Side-chain mutations in a minibinder against a Clostridium chemotaxis protein

The binder covers one face of a long helix in a chemotaxis protein from Clostridium. This face is a strip of leucine, isoleucine, valine and methionine side chains bordered by polar and charged ones, and the 90-residue minibinder lays two helices along it. All structures and binding effects described here are computed predictions, not laboratory measurements.

Target sequence: MDATTIGIICTISGAIIGYLGYKRTFIKDVKEESNSQTKLEMQLNYISRGVDDIKLDMKMQDKKINDVIERVAKVEESTKSAHHRLDNFEKETM

Starting binder sequence: SPLAKRSKKLLKAVLSHFDNAQEAMKQIRKKQKELAAAGGNDPKIKAQSARLLAKAQRNFRQGAKLHREGPRNNKALRAEDRAEIRRIQN

In silico complex, binder last:
């Protein structure tokens, strides 16, 4: 995952958390009297969207971590194979 | 590598918090259907929904906090893995 994508998602997540915490009192005062059901739905939608966006980012992060692990394993295998071929070459010249 | 293992552990912790938040929100939607079936004004169902919302908010906050820490670990992981690859190749 690139730094720009991570930065955008972190910014959105931070804005959602800050908005909910800072605006908790304001939203409560303005909408509590008129439509508590709409206020609940707004809060669920904000959390749901934030969770979905971050989960998508994290699936990409997981793939990138697995790709790194695989590349390291391939380099290790290639190194072992080169050493093994050198050992076999020495035996054949005996 | 140790950083890859630590990064996977942080990733799993974030997902666990988000799964808890999503489950709580699923329960809230179920409670709202029960509230509508009960005529829209059951104080017990409303109180249960408020507790579930607080749980969802707590888990979302904790997961988002842990997620902010993830990019720092991934940068260090990339540098460490490049160094390990160079070490193995030489």
């Amino acid at each position: 995952m690139d730094a720009t994508t991570i930065g955008i998602i972190c910014t959105i997540s931070g804005a959602i958390i800050g908005y909910l915490g800072y605006k908790r009192t304001f939203i409560k005062d303005v909408k509590e009297e008129s439509n508590s059901q709409t206020k609940l739905e707004m809060q669920l939608n904000y959390i749901s969207r934030g969770v979905d966006d971050i989960k998508l980012d994290m699936k990409m992060q997981d793939k990138k971590i697995n790709d790194v692990i695989e590349r390291v394993a391939k380099v290790e295998e290639s190194t072992k194979s080169a050493h093994h071929r050198l050992d076999n070459f020495e035996k054949e010249t005996m | 590598s140790p950083l890859a293992k630590r990064s996977k552990k942080l990733l799993k912790a974030v997902l666990s918090h988000f799964d808890n938040a999503q489950e709580a929100m699923k329960q809230i939607r179920k409670k709202q259907k029960e509230l509508a079936a009960a005529g829209g004004n059951d104080p017990k169902i409303k109180a249960q929904s408020a507790r579930l919302l607080a749980k969802a908010q707590r888990n979302f906050r904790q997961g988002a906090k842990l997620h902010r820490e993830g990019p720092r670990n991934n940068k260090a992981l990339r540098a460490e893995d490049r160094a390990e690859i160079r070490r193995i190749q030489n």

Each mutant is built on the running best, initially the starting binder, and compared with it. Mutations are always in the binder and carry forward only when the mutant becomes the running best.

The first mutant combines Val14 to Trp, Ile28 to Trp and Phe60 to Ser. Val14 touches target Met58, Ile28 meets target Leu40 and Leu44, and Phe60 lies against target Ile16, Ile47, Gly50 and Val51. When these mutations are introduced, predicted binding is greatly weakened. The binder cannot be placed reliably. Losing the ring over target Gly50 and crowding the interface with tryptophans are both plausible causes.

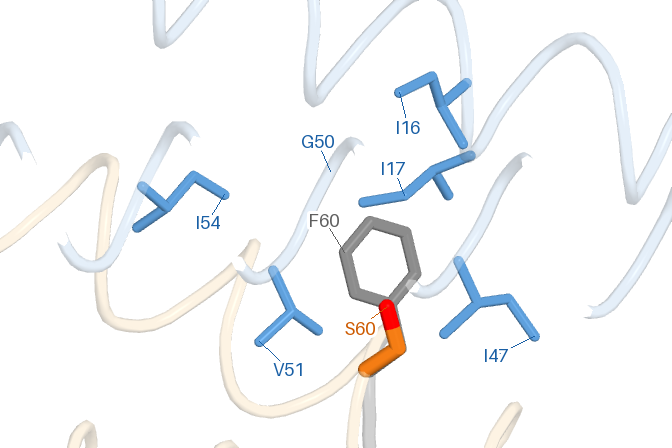
Phe60 to Ser, overlaid on the earlier pose near target Ile16, Ile47, Gly50 and Val51, with the old side chain gray, the new one orange and target residues blue. Dashes in these pictures mark polar contacts in a single prediction; the discussion ignores those that don't recur across predictions.

Leu11 to Ser replaces a side chain that rests on target Met58 and Asp62. This mutation improves predicted affinity and joins the running best. Ser11 only grazes those residues. Binder Asn74 gains contact with target Ile65, while binder Ala4 and Lys8 lose contacts, including a salt bridge to target Asp62. The smaller side chain may let the helices settle differently.

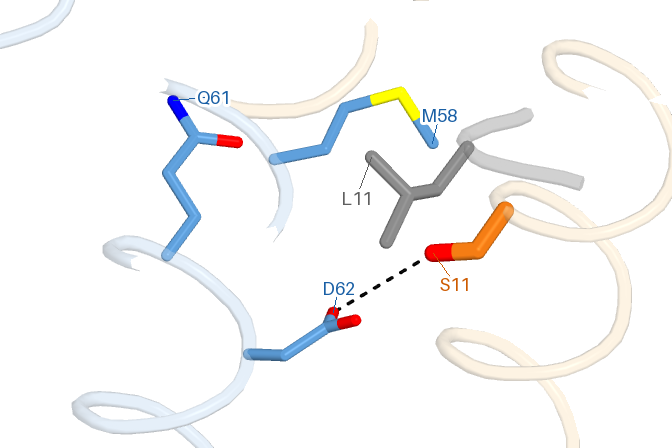
Leu11 to Ser beside target Met58, Gln61 and Asp62.

Arg29 to Ala, His67 to Glu and Asp81 to Leu come together. Arg29 brushes target Leu44 and Asn45, His67 touches target Ile54 and hydrogen-bonds to target Asp57, and Asp81 meets target Val72. In this model, the combination leaves the binder far worse at binding. No dependable arrangement emerges. Repulsion between Glu67 and target Asp57 is a possible cause, although no mutation is isolated.

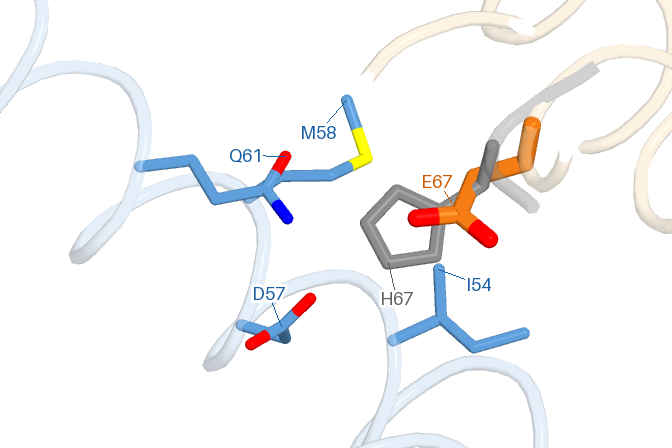
His67 to Glu, overlaid on the earlier pose near target Ile54 and Asp57.

The next mutant carries Gln32 to Tyr, His67 to Leu and Arg78 to Tyr. Gln32 contacts target Leu40, His67 target Ile54 and Asp57, and Arg78 target Val68. Modeling suggests that the binder loses much of its affinity. Its position becomes uncertain. Leucine cannot hydrogen-bond to target Asp57, which may matter, but either tyrosine could also fit poorly.

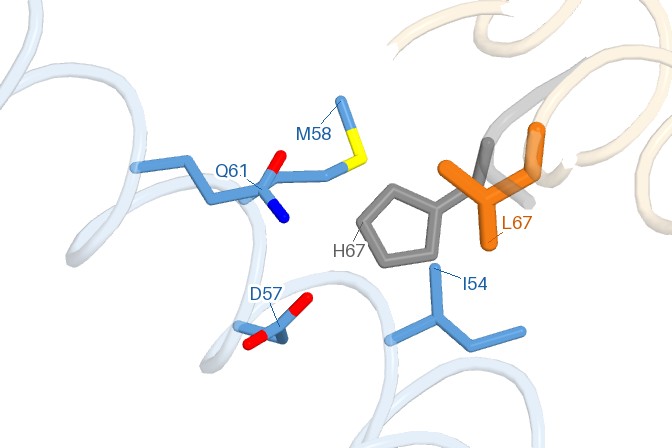
His67 to Leu, overlaid on the earlier pose near target Ile54 and Asp57.

Val14 to Ile and Gln89 to Arg alter residues touching target Met58 and Val75, respectively. When they are introduced, predicted binding is essentially unchanged. Ile14 keeps its partner, as suits a similar branched side chain, whereas Arg89 has no consistent contact. Binder Ile85 and Ile88 also lose some packing, so this end of the interface seems to tolerate loosening.

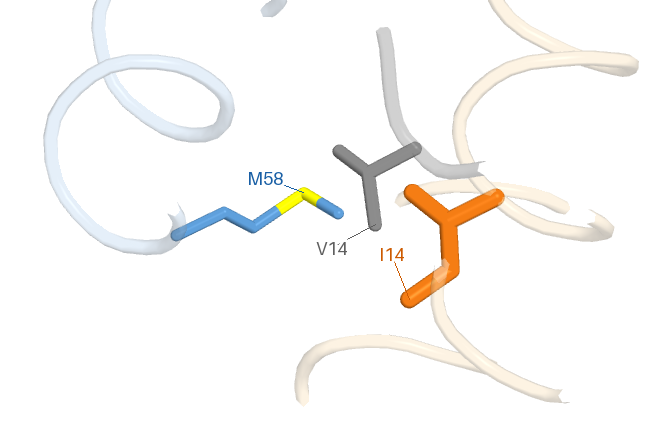
Val14 to Ile beside target Met58.

Met25 to Leu changes a residue seated among target Leu44, Ile47 and Ser48. The mutation leaves predicted affinity as it is. Leu25 reaches the same residues, suggesting that this patch accepts a similarly sized hydrophobic group without needing methionine's sulfur or flexibility.

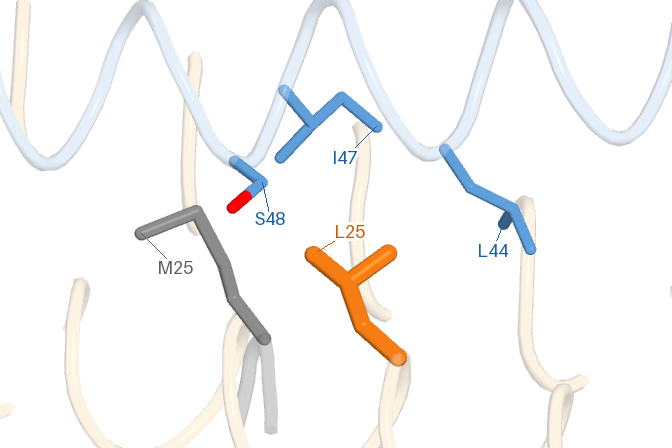
Met25 to Leu among target Leu44, Ile47 and Ser48.

Leu15 to Met is paired with Ile28 to Ser. Leu15 lies against target Lys55 and Met58, and Ile28 against target Leu40 and Leu44. In this model, the pair makes the binder much worse at binding. Met15 preserves its contacts, but Ser28 only skims target Leu40, and a new hydrogen bond from binder Arg29 to target Asn45 does not compensate. Lost hydrophobic cover at position 28 is the likelier cause, though it is not tested alone.

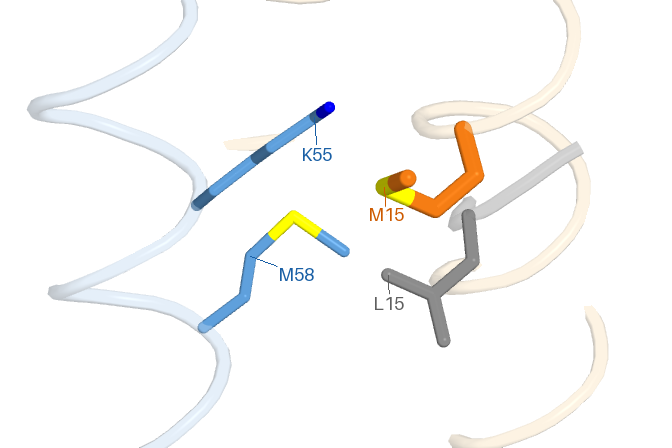
Leu15 to Met beside target Lys55 and Met58.

Leu53 to Phe accompanies Phe60 to Val. Leu53 touches target Leu40 and Gln43, while Phe60 covers target Tyr46, Ile47, Gly50 and Val51. Modeling suggests a large loss of affinity. The complex has no reliable geometry, as with the earlier mutant lacking Phe60. Glycine leaves a hollow on a helix that a ring probably fills better than valine or serine, although the bulkier Phe53 may also contribute.

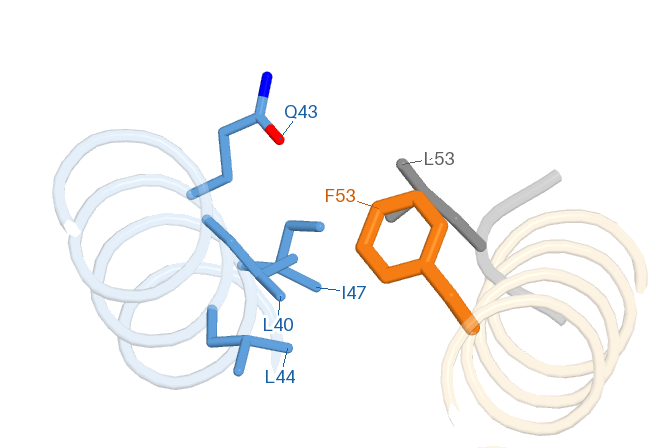
Leu53 to Phe near target Leu40, Gln43, Leu44 and Ile47.

Gly70 to Leu and Asp81 to Leu follow. Gly70 has no consistent partner, and Asp81 touches target Val72. When both are introduced, predicted binding improves, and the mutant becomes the running best. Leu70 reaches target Met58, Leu81 spans target Val68 and Val72, and binder Arg78 gains a hydrogen bond to target Gln61. Fuller coverage of the nonpolar strip probably explains the shared gain. The earlier loss involving Leu81 thus likely reflects its accompanying mutations.

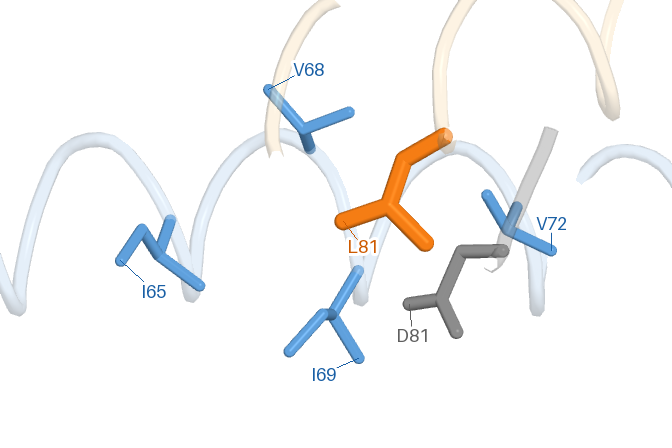
Asp81 to Leu near target Ile65, Val68, Ile69 and Val72.

Another mutant combines Ile28 to Met, Gly40 to Tyr and Pro71 to Asn. Ile28 contacts target Leu40 and Leu44, the loop residue Gly40 grazes target Glu33, and Pro71 grazes target Asp57 and Gln61. The set leaves predicted affinity about the same. Met28 keeps both leucine contacts, consistent with a preference for a medium-sized hydrophobic residue. Tyr40 meets target Glu33 and Gln37 without evident benefit, and Asn71 remains marginal.

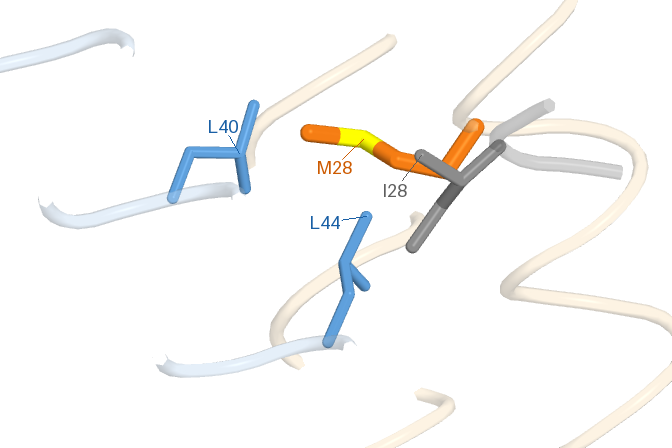
Ile28 to Met beside target Leu40 and Leu44.

Phe18 to Leu, Gln22 to Leu and Pro43 to Lys are tested together. Phe18 covers target Val51, Ile54 and Lys55, Gln22 touches target Val51 and hydrogen-bonds to target Lys55, and Pro43 has no stable contact. In this model, the binder is no better or worse at binding. Both leucines keep the nonpolar contacts but release target Lys55, which gains a possibly compensating salt bridge with binder Asp19. Lys43 finds no regular partner.

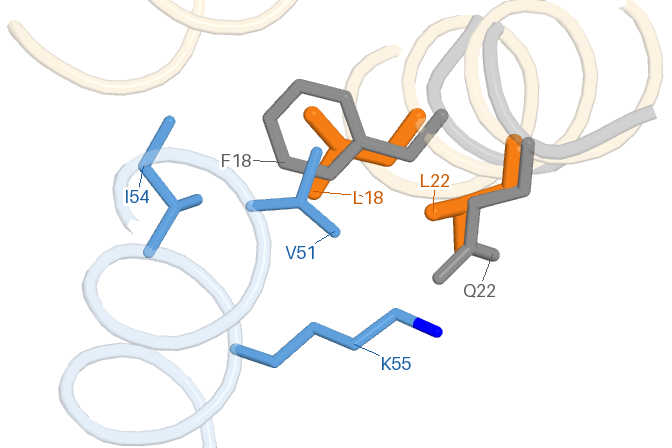
Phe18 to Leu and Gln22 to Leu near target Val51, Ile54 and Lys55.

Ala64 to Val enlarges a residue in light contact with target Ile54. Modeling suggests that the binder retains its affinity. Val64 still makes only glancing contact, so its extra methyl groups apparently neither fill a useful space nor obstruct the target.

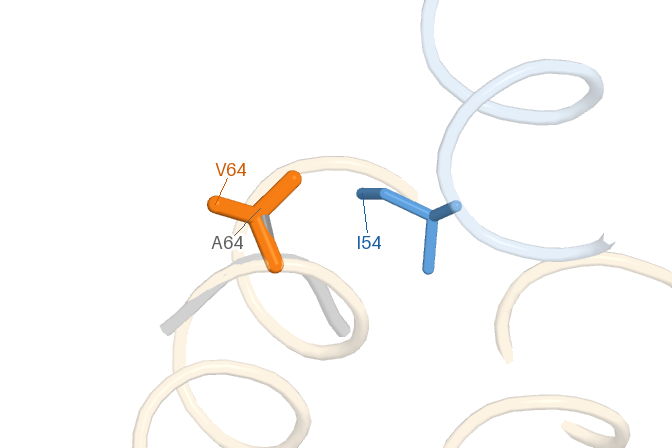
Ala64 to Val beside target Ile54.

Gln57 to Lys comes with Arg82 to Asp. Binder Gln57 skims target Gln43 and Ile47, while Arg82 touches target Val68 and lies near the positive charge of target Arg71. When the pair is introduced, predicted binding is essentially unchanged. Lys57 remains peripheral, and Asp82 forms a salt bridge with target Arg71. The better charge pairing may be offset by lost packing against target Val68.

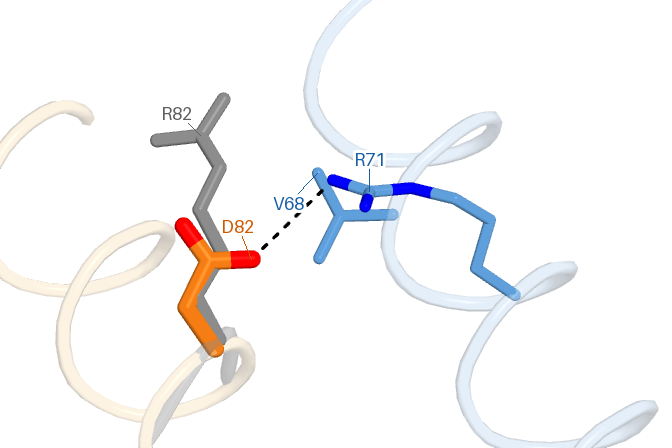
Arg82 to Asp beside target Val68 and Arg71.

The next combination is Leu15 to Ile, His67 to Tyr and Leu77 to Trp. Leu15 touches target Lys55 and Met58, His67 target Ile54, Asp57 and Met58, and Leu77 target Ile65. These mutations leave computed affinity roughly level. All those contacts persist, with Tyr67 also donating a hydrogen bond to target Asp57, and Trp77 extends to target Ile69. The replacements appear to do much the same work as the originals.

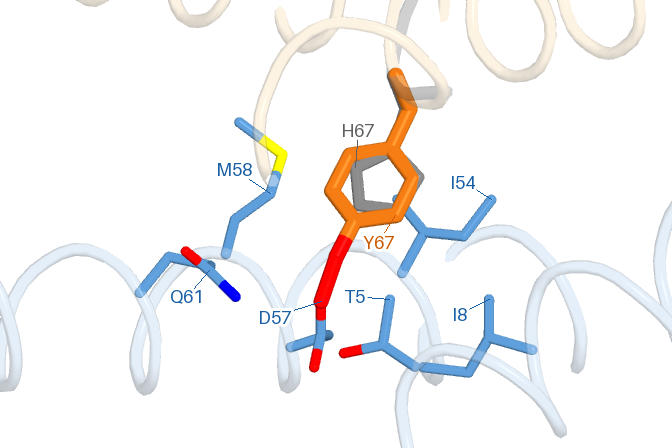
His67 to Tyr near target Ile54, Asp57 and Met58, with the old binder overlaid on the new pose.

Asn74 to Glu is paired with Glu84 to Phe. Asn74 hydrogen-bonds to target Gln61 and touches target Ile65, while Glu84 sits near the like-charged target Glu76. In this model, the pair leaves the binder worse at binding. Glu74 touches both partners but lacks the hydrogen bond, Phe84 rests on target Glu76, and binder Arg78, Ile85 and Gln89 lose contacts. These losses may outweigh the relief of charge repulsion.

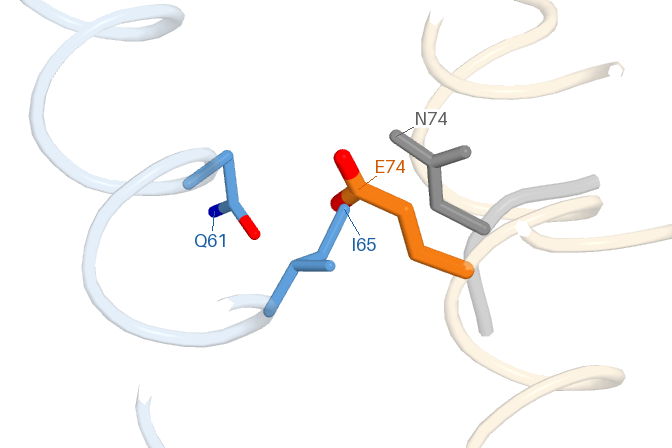
Asn74 to Glu beside target Gln61 and Ile65.

Ser49 to Ile, His67 to Asn and Pro71 to Thr come together. Ser49 has no regular partner, His67 touches target Ile54 and Met58 and hydrogen-bonds to target Asp57, and Pro71 brushes target Asp57 and Gln61. Modeling suggests that the binder gains affinity, and this mutant becomes the running best. Ile49 grazes target Leu40, Asn67 keeps only target Ile54, and Thr71 lies against target Gln61 and hydrogen-bonds to it. Binder Gln32 also gains a hydrogen bond to target Glu41. The new bonds and the removal of a proline from a helix could each help, but their effects are not separated.

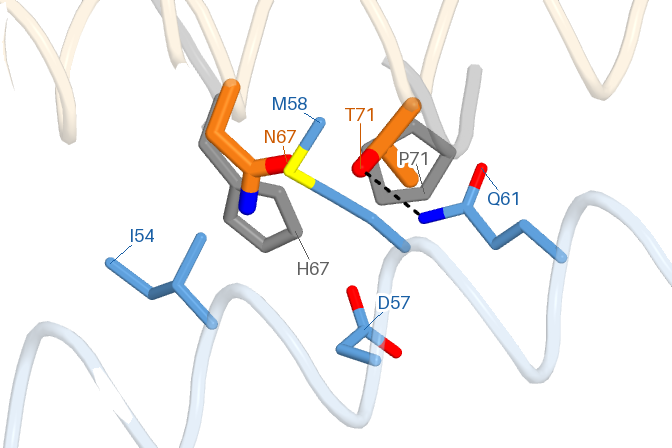
His67 to Asn and Pro71 to Thr near target Ile54, Asp57, Met58 and Gln61.

Ala56 to Phe changes a residue that lightly touches target Ile47. When it is introduced into the running best, predicted binding is greatly weakened. Phe56 contacts target Thr11, Ala15 and Ile47, and the binder shifts, separating its Ile28 from target Leu44 and its Leu53 from target Leu40. The ring is probably too large for the original fit, so its new contacts come at the cost of established ones.

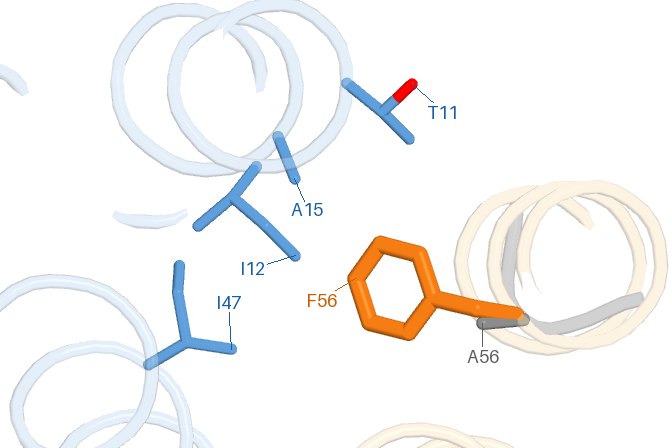
Ala56 to Phe near target Thr11, Ala15 and Ile47, with the old binder overlaid on the new pose.

Leu15 to Val, Asn67 to His and Leu70 to Glu form another mutant. Leu15 contacts target Lys55 and Met58, Asn67 target Ile54, and Leu70 target Met58. The combination leaves predicted affinity about as it is. Val15 only skims target Met58, Glu70 still lies against it, and His67 restores the hydrogen bond to target Asp57. Neither Asn67 nor Leu70 seems indispensable, although opposing effects could cancel.

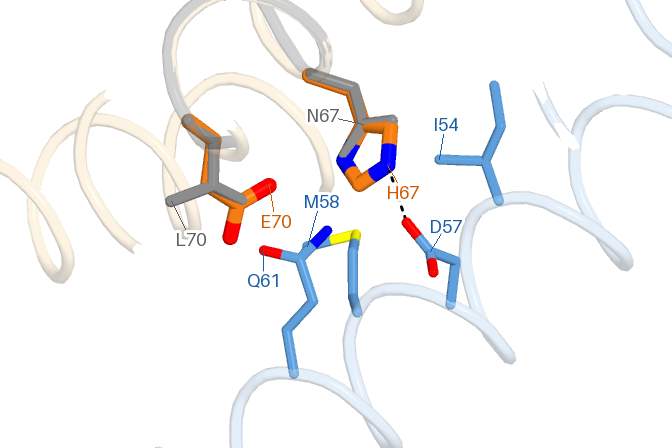
Asn67 to His and Leu70 to Glu near target Ile54, Asp57 and Met58, with the old binder overlaid on the new pose.

Asn67 to Ile is combined with Leu70 to Ser and Leu81 to Phe. Asn67 touches target Ile54, Leu70 target Met58, and Leu81 target Val68 and Val72. In this model, the binder appears far worse at binding. It moves on the target, with Ile67 meeting target Leu20, Ser70 scarcely reaching target Met58, and Phe81 covering target Ile65, Val68 and Ile69. Lost polarity at position 67, reduced reach at 70 or added bulk at 81 could each drive the displacement.

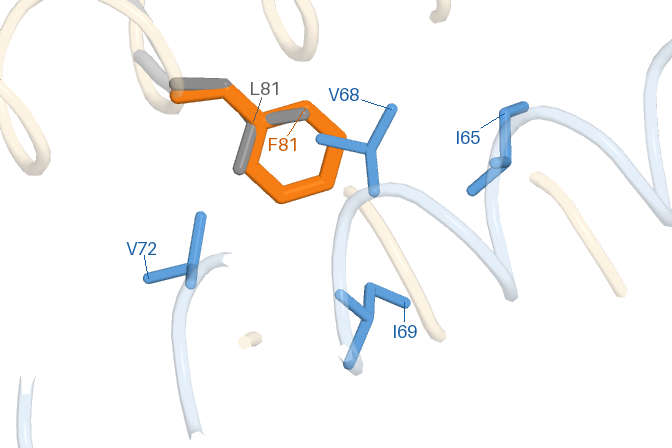
Leu81 to Phe near target Ile65, Val68, Ile69 and Val72, with the old binder overlaid on the new pose.

The best design overall carries Leu11 to Ser, Ser49 to Ile, His67 to Asn, Gly70 to Leu, Pro71 to Thr and Asp81 to Leu. Its predicted binding is far better than that of the starting binder, and its interface is modeled with confidence.

Final binder sequence: SPLAKRSKKLSKAVLSHFDNAQEAMKQIRKKQKELAAAGGNDPKIKAQIARLLAKAQRNFRQGAKLNRELTRNNKALRAELRAEIRRIQN

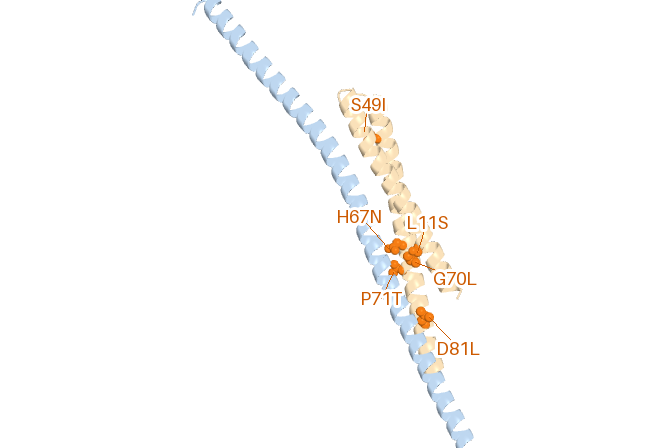
The final complex, with the target pale blue, the binder pale orange and side chains that differ from the start shown as orange spheres.

The predictions favor a binder that covers the target's nonpolar strip with closely fitting side chains. Binder positions 25, 28 and 53 cover target Leu40, Leu44 and Ile47, where medium-sized hydrophobic residues suit. Binder Phe60 lies over target Gly50 and appears worth keeping, while Phe or Leu at position 18 covers target Val51 and Ile54. Aliphatic residues at 14 and 15, with a side chain long enough to reach from 70, surround target Met58. Binder Leu77, Leu81, Ile85 and Ile88 continue the coverage from target Ile65 to Thr79.

Along the polar border, the predictions favor neutral hydrogen-bonding residues: Asn, His or Tyr at binder position 67, and Thr71 and Asn74 facing target Gln61. They also favor Ser over Leu at 11 and Ala over Phe at 56, the preferences established by single mutations. With less certainty, because the mutations come in groups, they disfavor small residues at 60, Ser or Trp at 28, acidic or aliphatic residues at 67, Glu at 74 and Phe at 81. Extra contacts at the margins bring no evident predicted gain, and bulk that displaces the binder from the strip is best avoided.